# Designing an antibody Fv against YlxP

YlxP is a protein from candidate-phyla bacteria, and the sequence used here may be a single domain of it. The binding site spans helices, neighbouring strands and their loops, mixing charged and hydrophobic side chains. Every structure and binding outcome here is computed, and none is measured.

The target sequence: MKITTLKIELFIKESQSLKDKRRVIKSLIDRIKNRYNVSIAEVGDNDSYKKSTIGLALVSNDVKFNDRQAKEILDFIYANPFVIIVKSETEIW

The starting Fv: VH: EVQLQQSGPELVKPGASVKMSCKASGYSSSYYVMHWNKQSHGKSLEWIGYIDPEDGTTGYNHKFKGKATLTVDKSSSTAYMDVRTLTSEDSAVYYCGRFSYYSGNYWGQGTTLTVSS VL: DVLMTQTPLSLPVSLGDQASISCRSSQTLLFDFGDSLLEWYLQKPGQSPKLLIYKASNLASGVPDRFSGSGSGTDFTLKISRVEAEDLGVYYCFQRLGQLSTFGGGTKLEIK

Numbering runs sequentially along each chain, with no antibody numbering scheme. Binder residues are marked heavy-chain or light-chain. Each variant is made from the parent sequence, meaning the best design so far.

## CDR-H3 and CDR-H1 at the helices

Heavy-chain S103, in CDR-H3, hydrogen-bonds to the target's D75, and the first swap is S103→T. Predicted affinity stays about as it is, so the parent sequence is unchanged. Threonine keeps that bond, adds a backbone bond to D75 and rests against target K71 and E72. Contacts are both gained and lost elsewhere, and may cancel out.

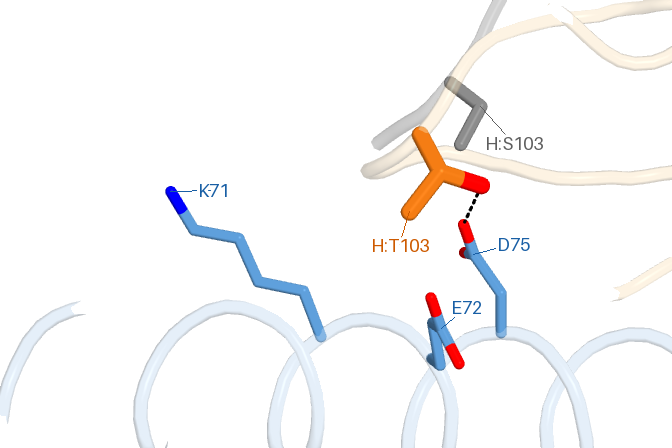
Heavy-chain S103→T beside target K71, E72 and D75, with the old side chain gray, the new one orange and target residues blue. Here and below, any dashes link polar atoms that lie close in one sampled model; the text counts only contacts that most of the models share.

The next variant combines heavy-chain S100→Y and S103→K, replacing serines that both hydrogen-bond to target D75. The predicted verdict is a loss. No reliable bound structure emerges. Bulky side chains may crowd the loop around D75, but neither swap can be singled out.

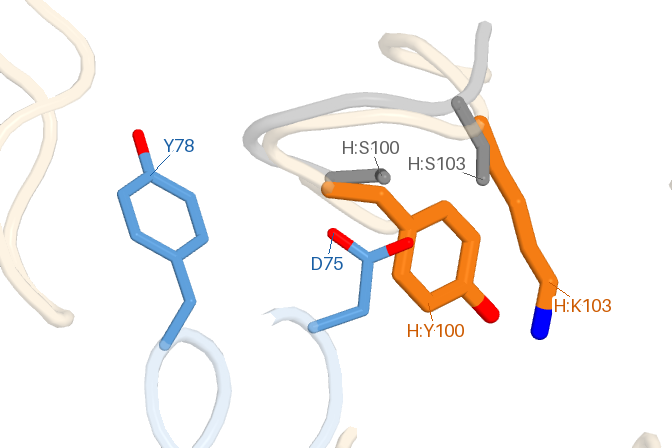
Heavy-chain S100→Y and S103→K, with target D75 and Y78.

In CDR-H1, heavy-chain Y31 lies against target R35 and Y36. With Y31→N, the binder is predicted to be a weaker hit than the parent sequence. Its placement is again uncertain, though small, polar asparagine plausibly lacks the broad surface that a ring offers this patch.

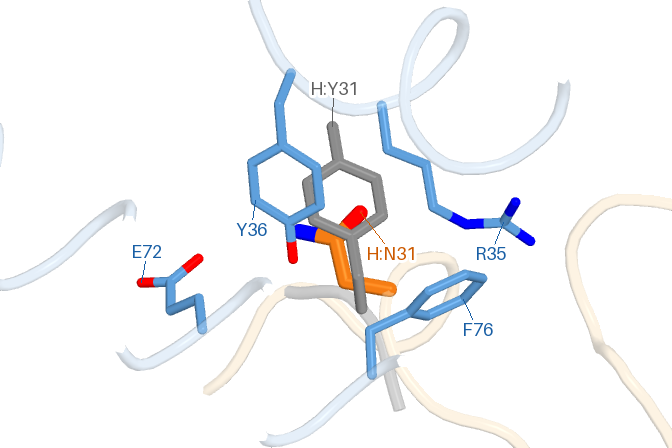
Heavy-chain Y31→N, with target R35, Y36, E72 and F76.

Heavy-chain Y101→V changes a CDR-H3 residue that leans on target Y78 and bonds to D75 through its backbone. This variant's computed affinity is higher, and it becomes the parent sequence. Valine preserves both interactions, so the ring seems dispensable. Heavy-chain Y27 and Y32 now bond to the backbone of target R35 and E72 respectively, while CDR-H2 loses some contacts. The smaller residue may let the heavy chain settle differently.

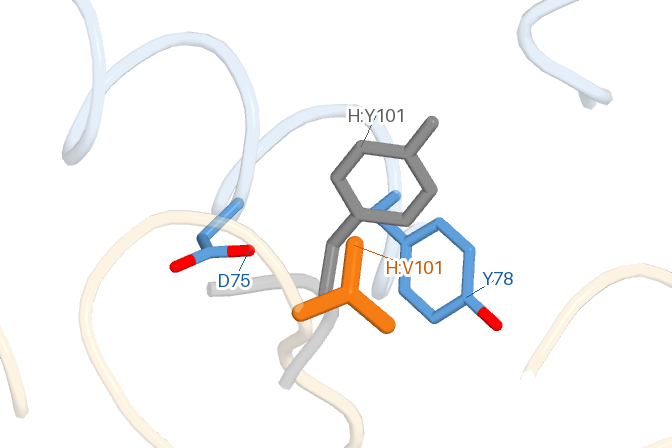
Heavy-chain Y101→V, with target D75 and Y78.

Heavy-chain Y31, now resting on target R35 alone, undergoes Y31→W. The swap is predicted to favor complex formation and is carried forward. Tryptophan only grazes R35, and the bond from heavy-chain Y27 disappears, so the modelled contacts do not explain the gain.

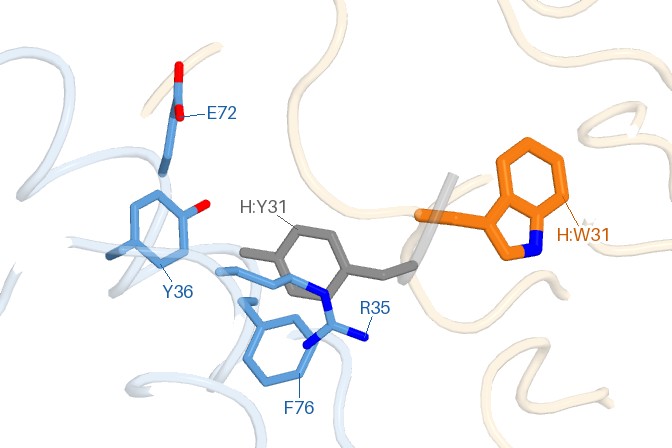
Heavy-chain Y31→W, with target R35, Y36, E72 and F76.

## The light chain and the adjoining CDR-H3

Light-chain F31, in CDR-L1, sits on the target's hydrophobic strand residues F11 and I84. Placed in the parent sequence, F31→W shifts predicted binding unfavorably. Tryptophan retains both partners and also reaches V86, so lost contact is not the explanation. Its larger, partly polar ring may fit less comfortably.

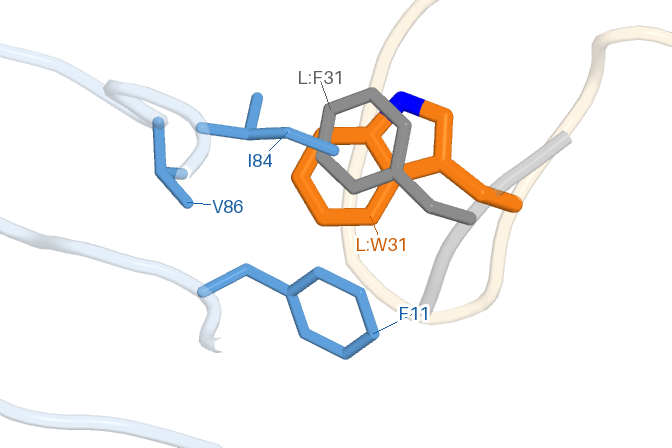
Light-chain F31→W, with target F11, I84 and V86.

Heavy-chain S103→H is paired with light-chain K55→D. The serine touches target K71 and bonds to D75, while the lysine, in CDR-L2, bonds to the backbone of target I85 and V86. Predicted affinity weakens greatly. Histidine maintains the D75 bonds, but aspartate makes no lasting contact. A short acid cannot donate hydrogen bonds to backbone carbonyls as lysine can, a plausible cause that this double swap does not isolate.

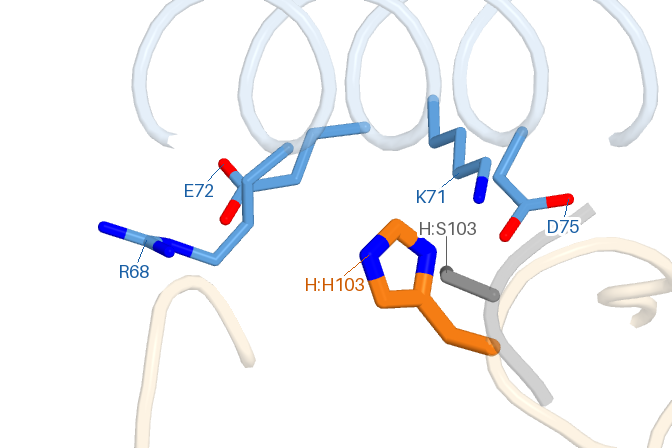
Heavy-chain S103→H, with target R68, K71, E72 and D75.

Light-chain E39→Y and K55→W replace a glutamate that hydrogen-bonds to target Y78 and that same strand-binding lysine. The computed verdict is a loss. The new tyrosine merely brushes Y78, and tryptophan spreads over target Y78, I85, V86 and K87 without lysine's bonds. Added aromatic surface apparently fails to repay the missing hydrogen bonds.

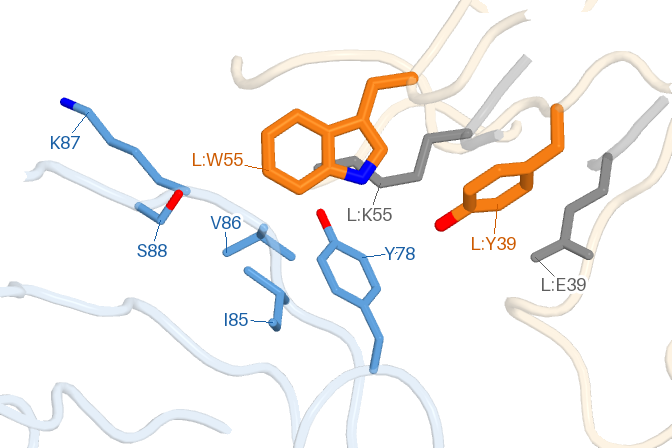
Light-chain E39→Y and K55→W, with target Y78, I85, V86, K87 and S88.

In CDR-L3, light-chain R96 bonds to the backbone of target Y78. Its own backbone bonds to target K13, whose positive charge lies near its own. The R96→D binder is a weaker predicted hit than the parent sequence. Aspartate keeps the K13 bond and adds a salt bridge there, but gives up Y78. Arginine's long reach to that backbone seems worth more than matching the nearby charge.

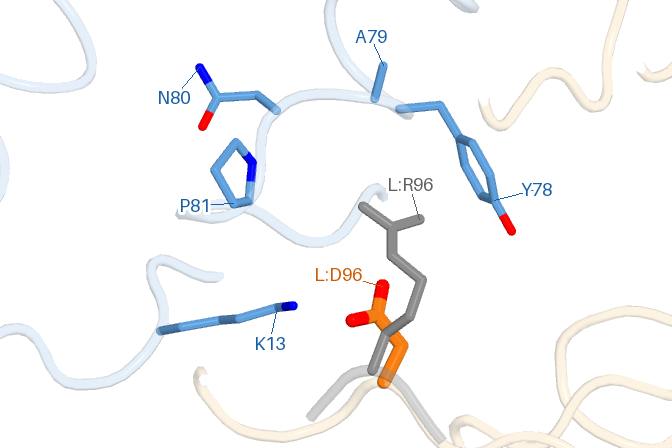
Light-chain R96→D, with target K13, Y78, A79, N80 and P81.

## CDR-H3, CDR-H2 and the charged rim

Heavy-chain Y102→Q alters a tyrosine that nestles against target K71, L74, D75 and I85 and bonds to D75 through its backbone. The variant's modelled affinity is lower than that of the parent sequence. Glutamine only skims K71 and D75. The ring probably supplies the hydrophobic bulk needed to span helix and strand.

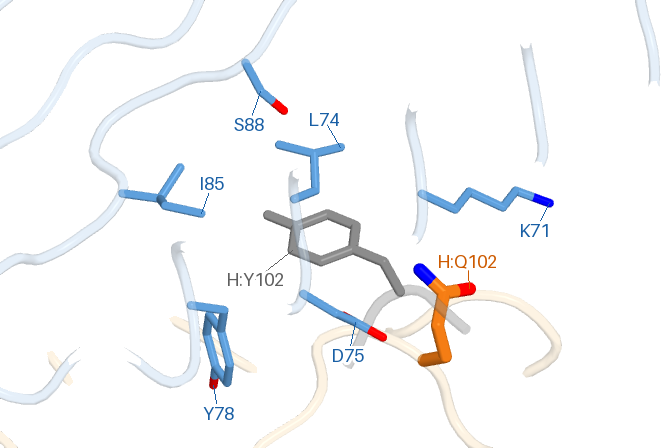
Heavy-chain Y102→Q, with target K71, L74, D75, Y78, I85 and S88.

Heavy-chain Y50→V, in CDR-H2, comes together with light-chain D32→E, in CDR-L1. The old residues touch target P81 and F11 respectively. The pair is predicted to strongly disfavor complex formation. Valine still meets P81, and glutamate trades F11 for a salt bridge with target K51. Light-chain F33 also leaves F11, and heavy-chain Y102 leaves target I85. Looser hydrophobic packing may be responsible, with each swap's share unknown.

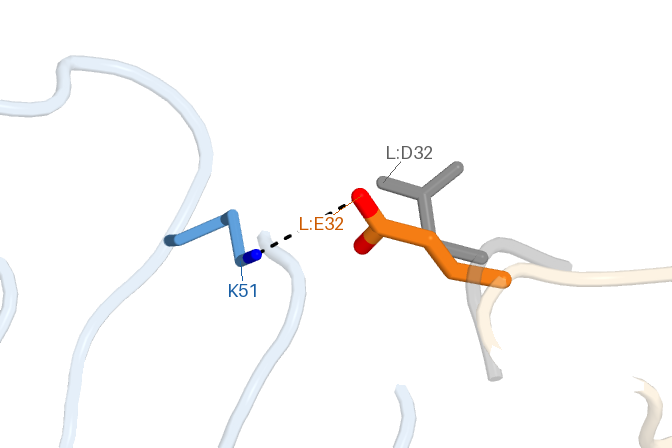
Light-chain D32→E near target K51, with the old binder laid onto the new pose.

Heavy-chain D55, in CDR-H2, forms a salt bridge with target R31. Introducing D55→Y moves predicted binding in an unfavorable direction. Tyrosine lies against R31 but cannot offset its charge, which suggests that this position wants an acid.

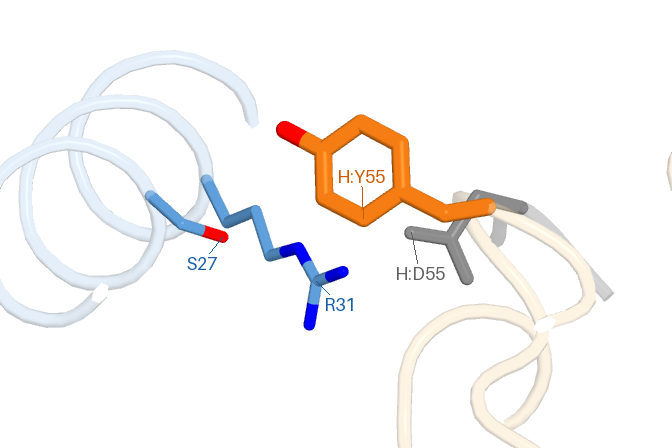
Heavy-chain D55→Y, with target S27 and R31.

Next door, heavy-chain E54 touches target R31 without a salt bridge, and the swap is E54→Q. Predicted affinity is essentially unchanged, and the parent sequence stands. Glutamine makes the same contact, so shape seems to matter more than charge here.

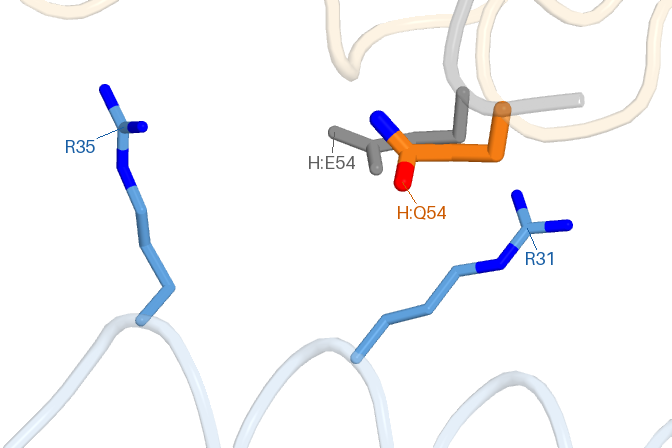
Heavy-chain E54→Q, with target R31 and R35.

## The heavy chain around target D75 and F76

Heavy-chain S100→G is combined with S103→T. In the parent sequence, S100 rests against target D75, while S103 bonds to D75 and touches K71. The predicted verdict is a large gain, and both swaps enter the parent sequence. Glycine makes only faint contact with D75 and Y78, and threonine keeps the bonds while reaching target E72. Heavy-chain R98 now forms a salt bridge with D75, and the backbone of heavy-chain G104 bonds to it too.

Glycine may give the loop room to close around this acid. Threonine alone was neutral, but in an earlier parent sequence, and glycine is never tried alone, so the credit belongs to the pair.

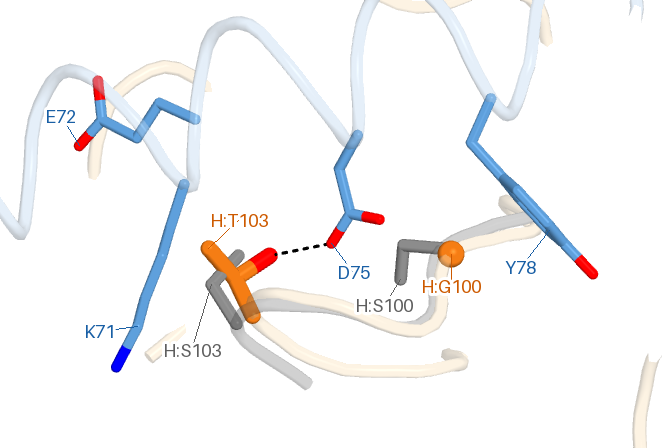
Heavy-chain S100→G and S103→T, with target K71, E72, D75 and Y78.

Heavy-chain R98→G and V101→M change the arginine bridging to target D75 and the valine that contacts D75 and Y78. This binder is predicted to be a far weaker hit than the parent sequence. Methionine keeps valine's contacts, whereas glycine has no steady partner, and the salt bridge from heavy-chain D55 to target R31 also goes. Losing the arginine's charge is a likely cause, although methionine's length may contribute.

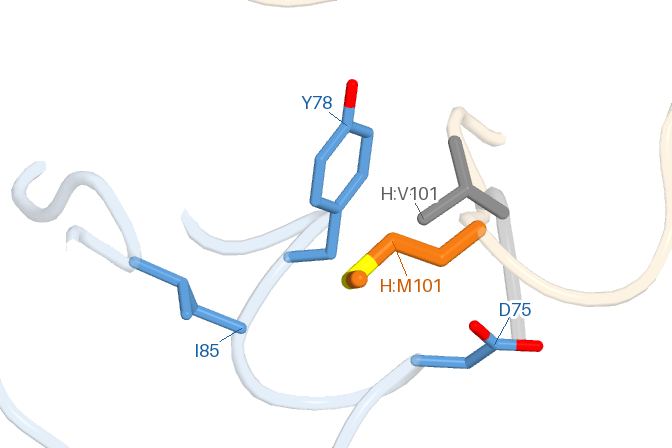
Heavy-chain V101→M, with target D75, Y78 and I85.

Heavy-chain W31 by now covers target R35, Y36 and F76, and W31→Y restores the starting residue. The variant's predicted affinity is far lower. Tyrosine touches R35 and bonds to it through its backbone, but misses Y36 and F76, and heavy-chain Y32 also loses F76. Across asparagine, tyrosine and tryptophan, the predictions suggest that this patch prefers the broadest ring.

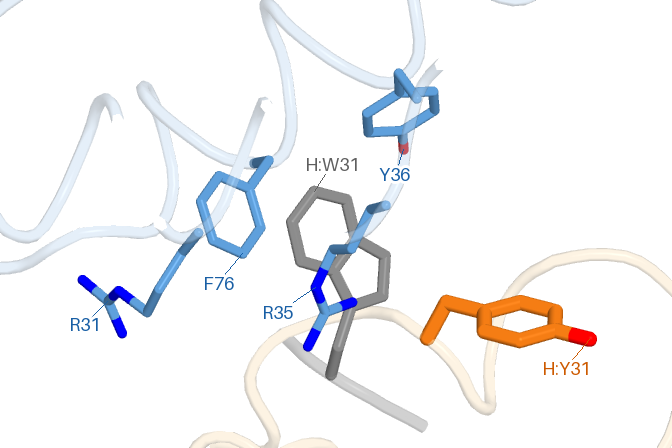
Heavy-chain W31→Y, with target R31, R35, Y36 and F76.

## The whole interface

The best design carries heavy-chain Y31→W, S100→G, Y101→V and S103→T, with the light chain unchanged. It is predicted to bind far better than the starting Fv, and its interface is modelled with confidence.

Its sequence: VH: EVQLQQSGPELVKPGASVKMSCKASGYSSSWYVMHWNKQSHGKSLEWIGYIDPEDGTTGYNHKFKGKATLTVDKSSSTAYMDVRTLTSEDSAVYYCGRFGVYTGNYWGQGTTLTVSS VL: DVLMTQTPLSLPVSLGDQASISCRSSQTLLFDFGDSLLEWYLQKPGQSPKLLIYKASNLASGVPDRFSGSGSGTDFTLKISRVEAEDLGVYYCFQRLGQLSTFGGGTKLEIK

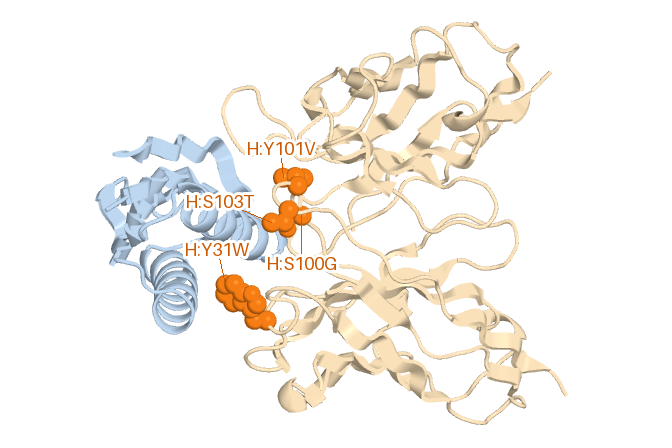
The final complex, with the target pale blue, the binder pale orange and side chains that differ from the start as orange spheres.

The predictions favor a CDR-H3 that surrounds target D75 with backbone hydrogen bonds, a hydroxyl from heavy-chain T103 and the positive charge of heavy-chain R98. They favor compact residues at heavy-chain 100 and 101, glycine and valine here, and a tyrosine at 102 reaching target L74 and I85. On the flanks, they favor tryptophan at heavy-chain 31 for target R35, Y36 and F76, and an acid at heavy-chain 55 for target R31. Heavy-chain 54 tolerates a neutral amide.

In the light chain, the predictions favor phenylalanine at 31 over the hydrophobic strands, and keeping the hydrogen bonds from E39 and R96 to target Y78 and from K55 to the strand backbone. They argue against crowding CDR-H3, replacing heavy-chain W31 or Y102 with smaller residues, and trading established polar bonds for aromatic bulk or a new salt bridge.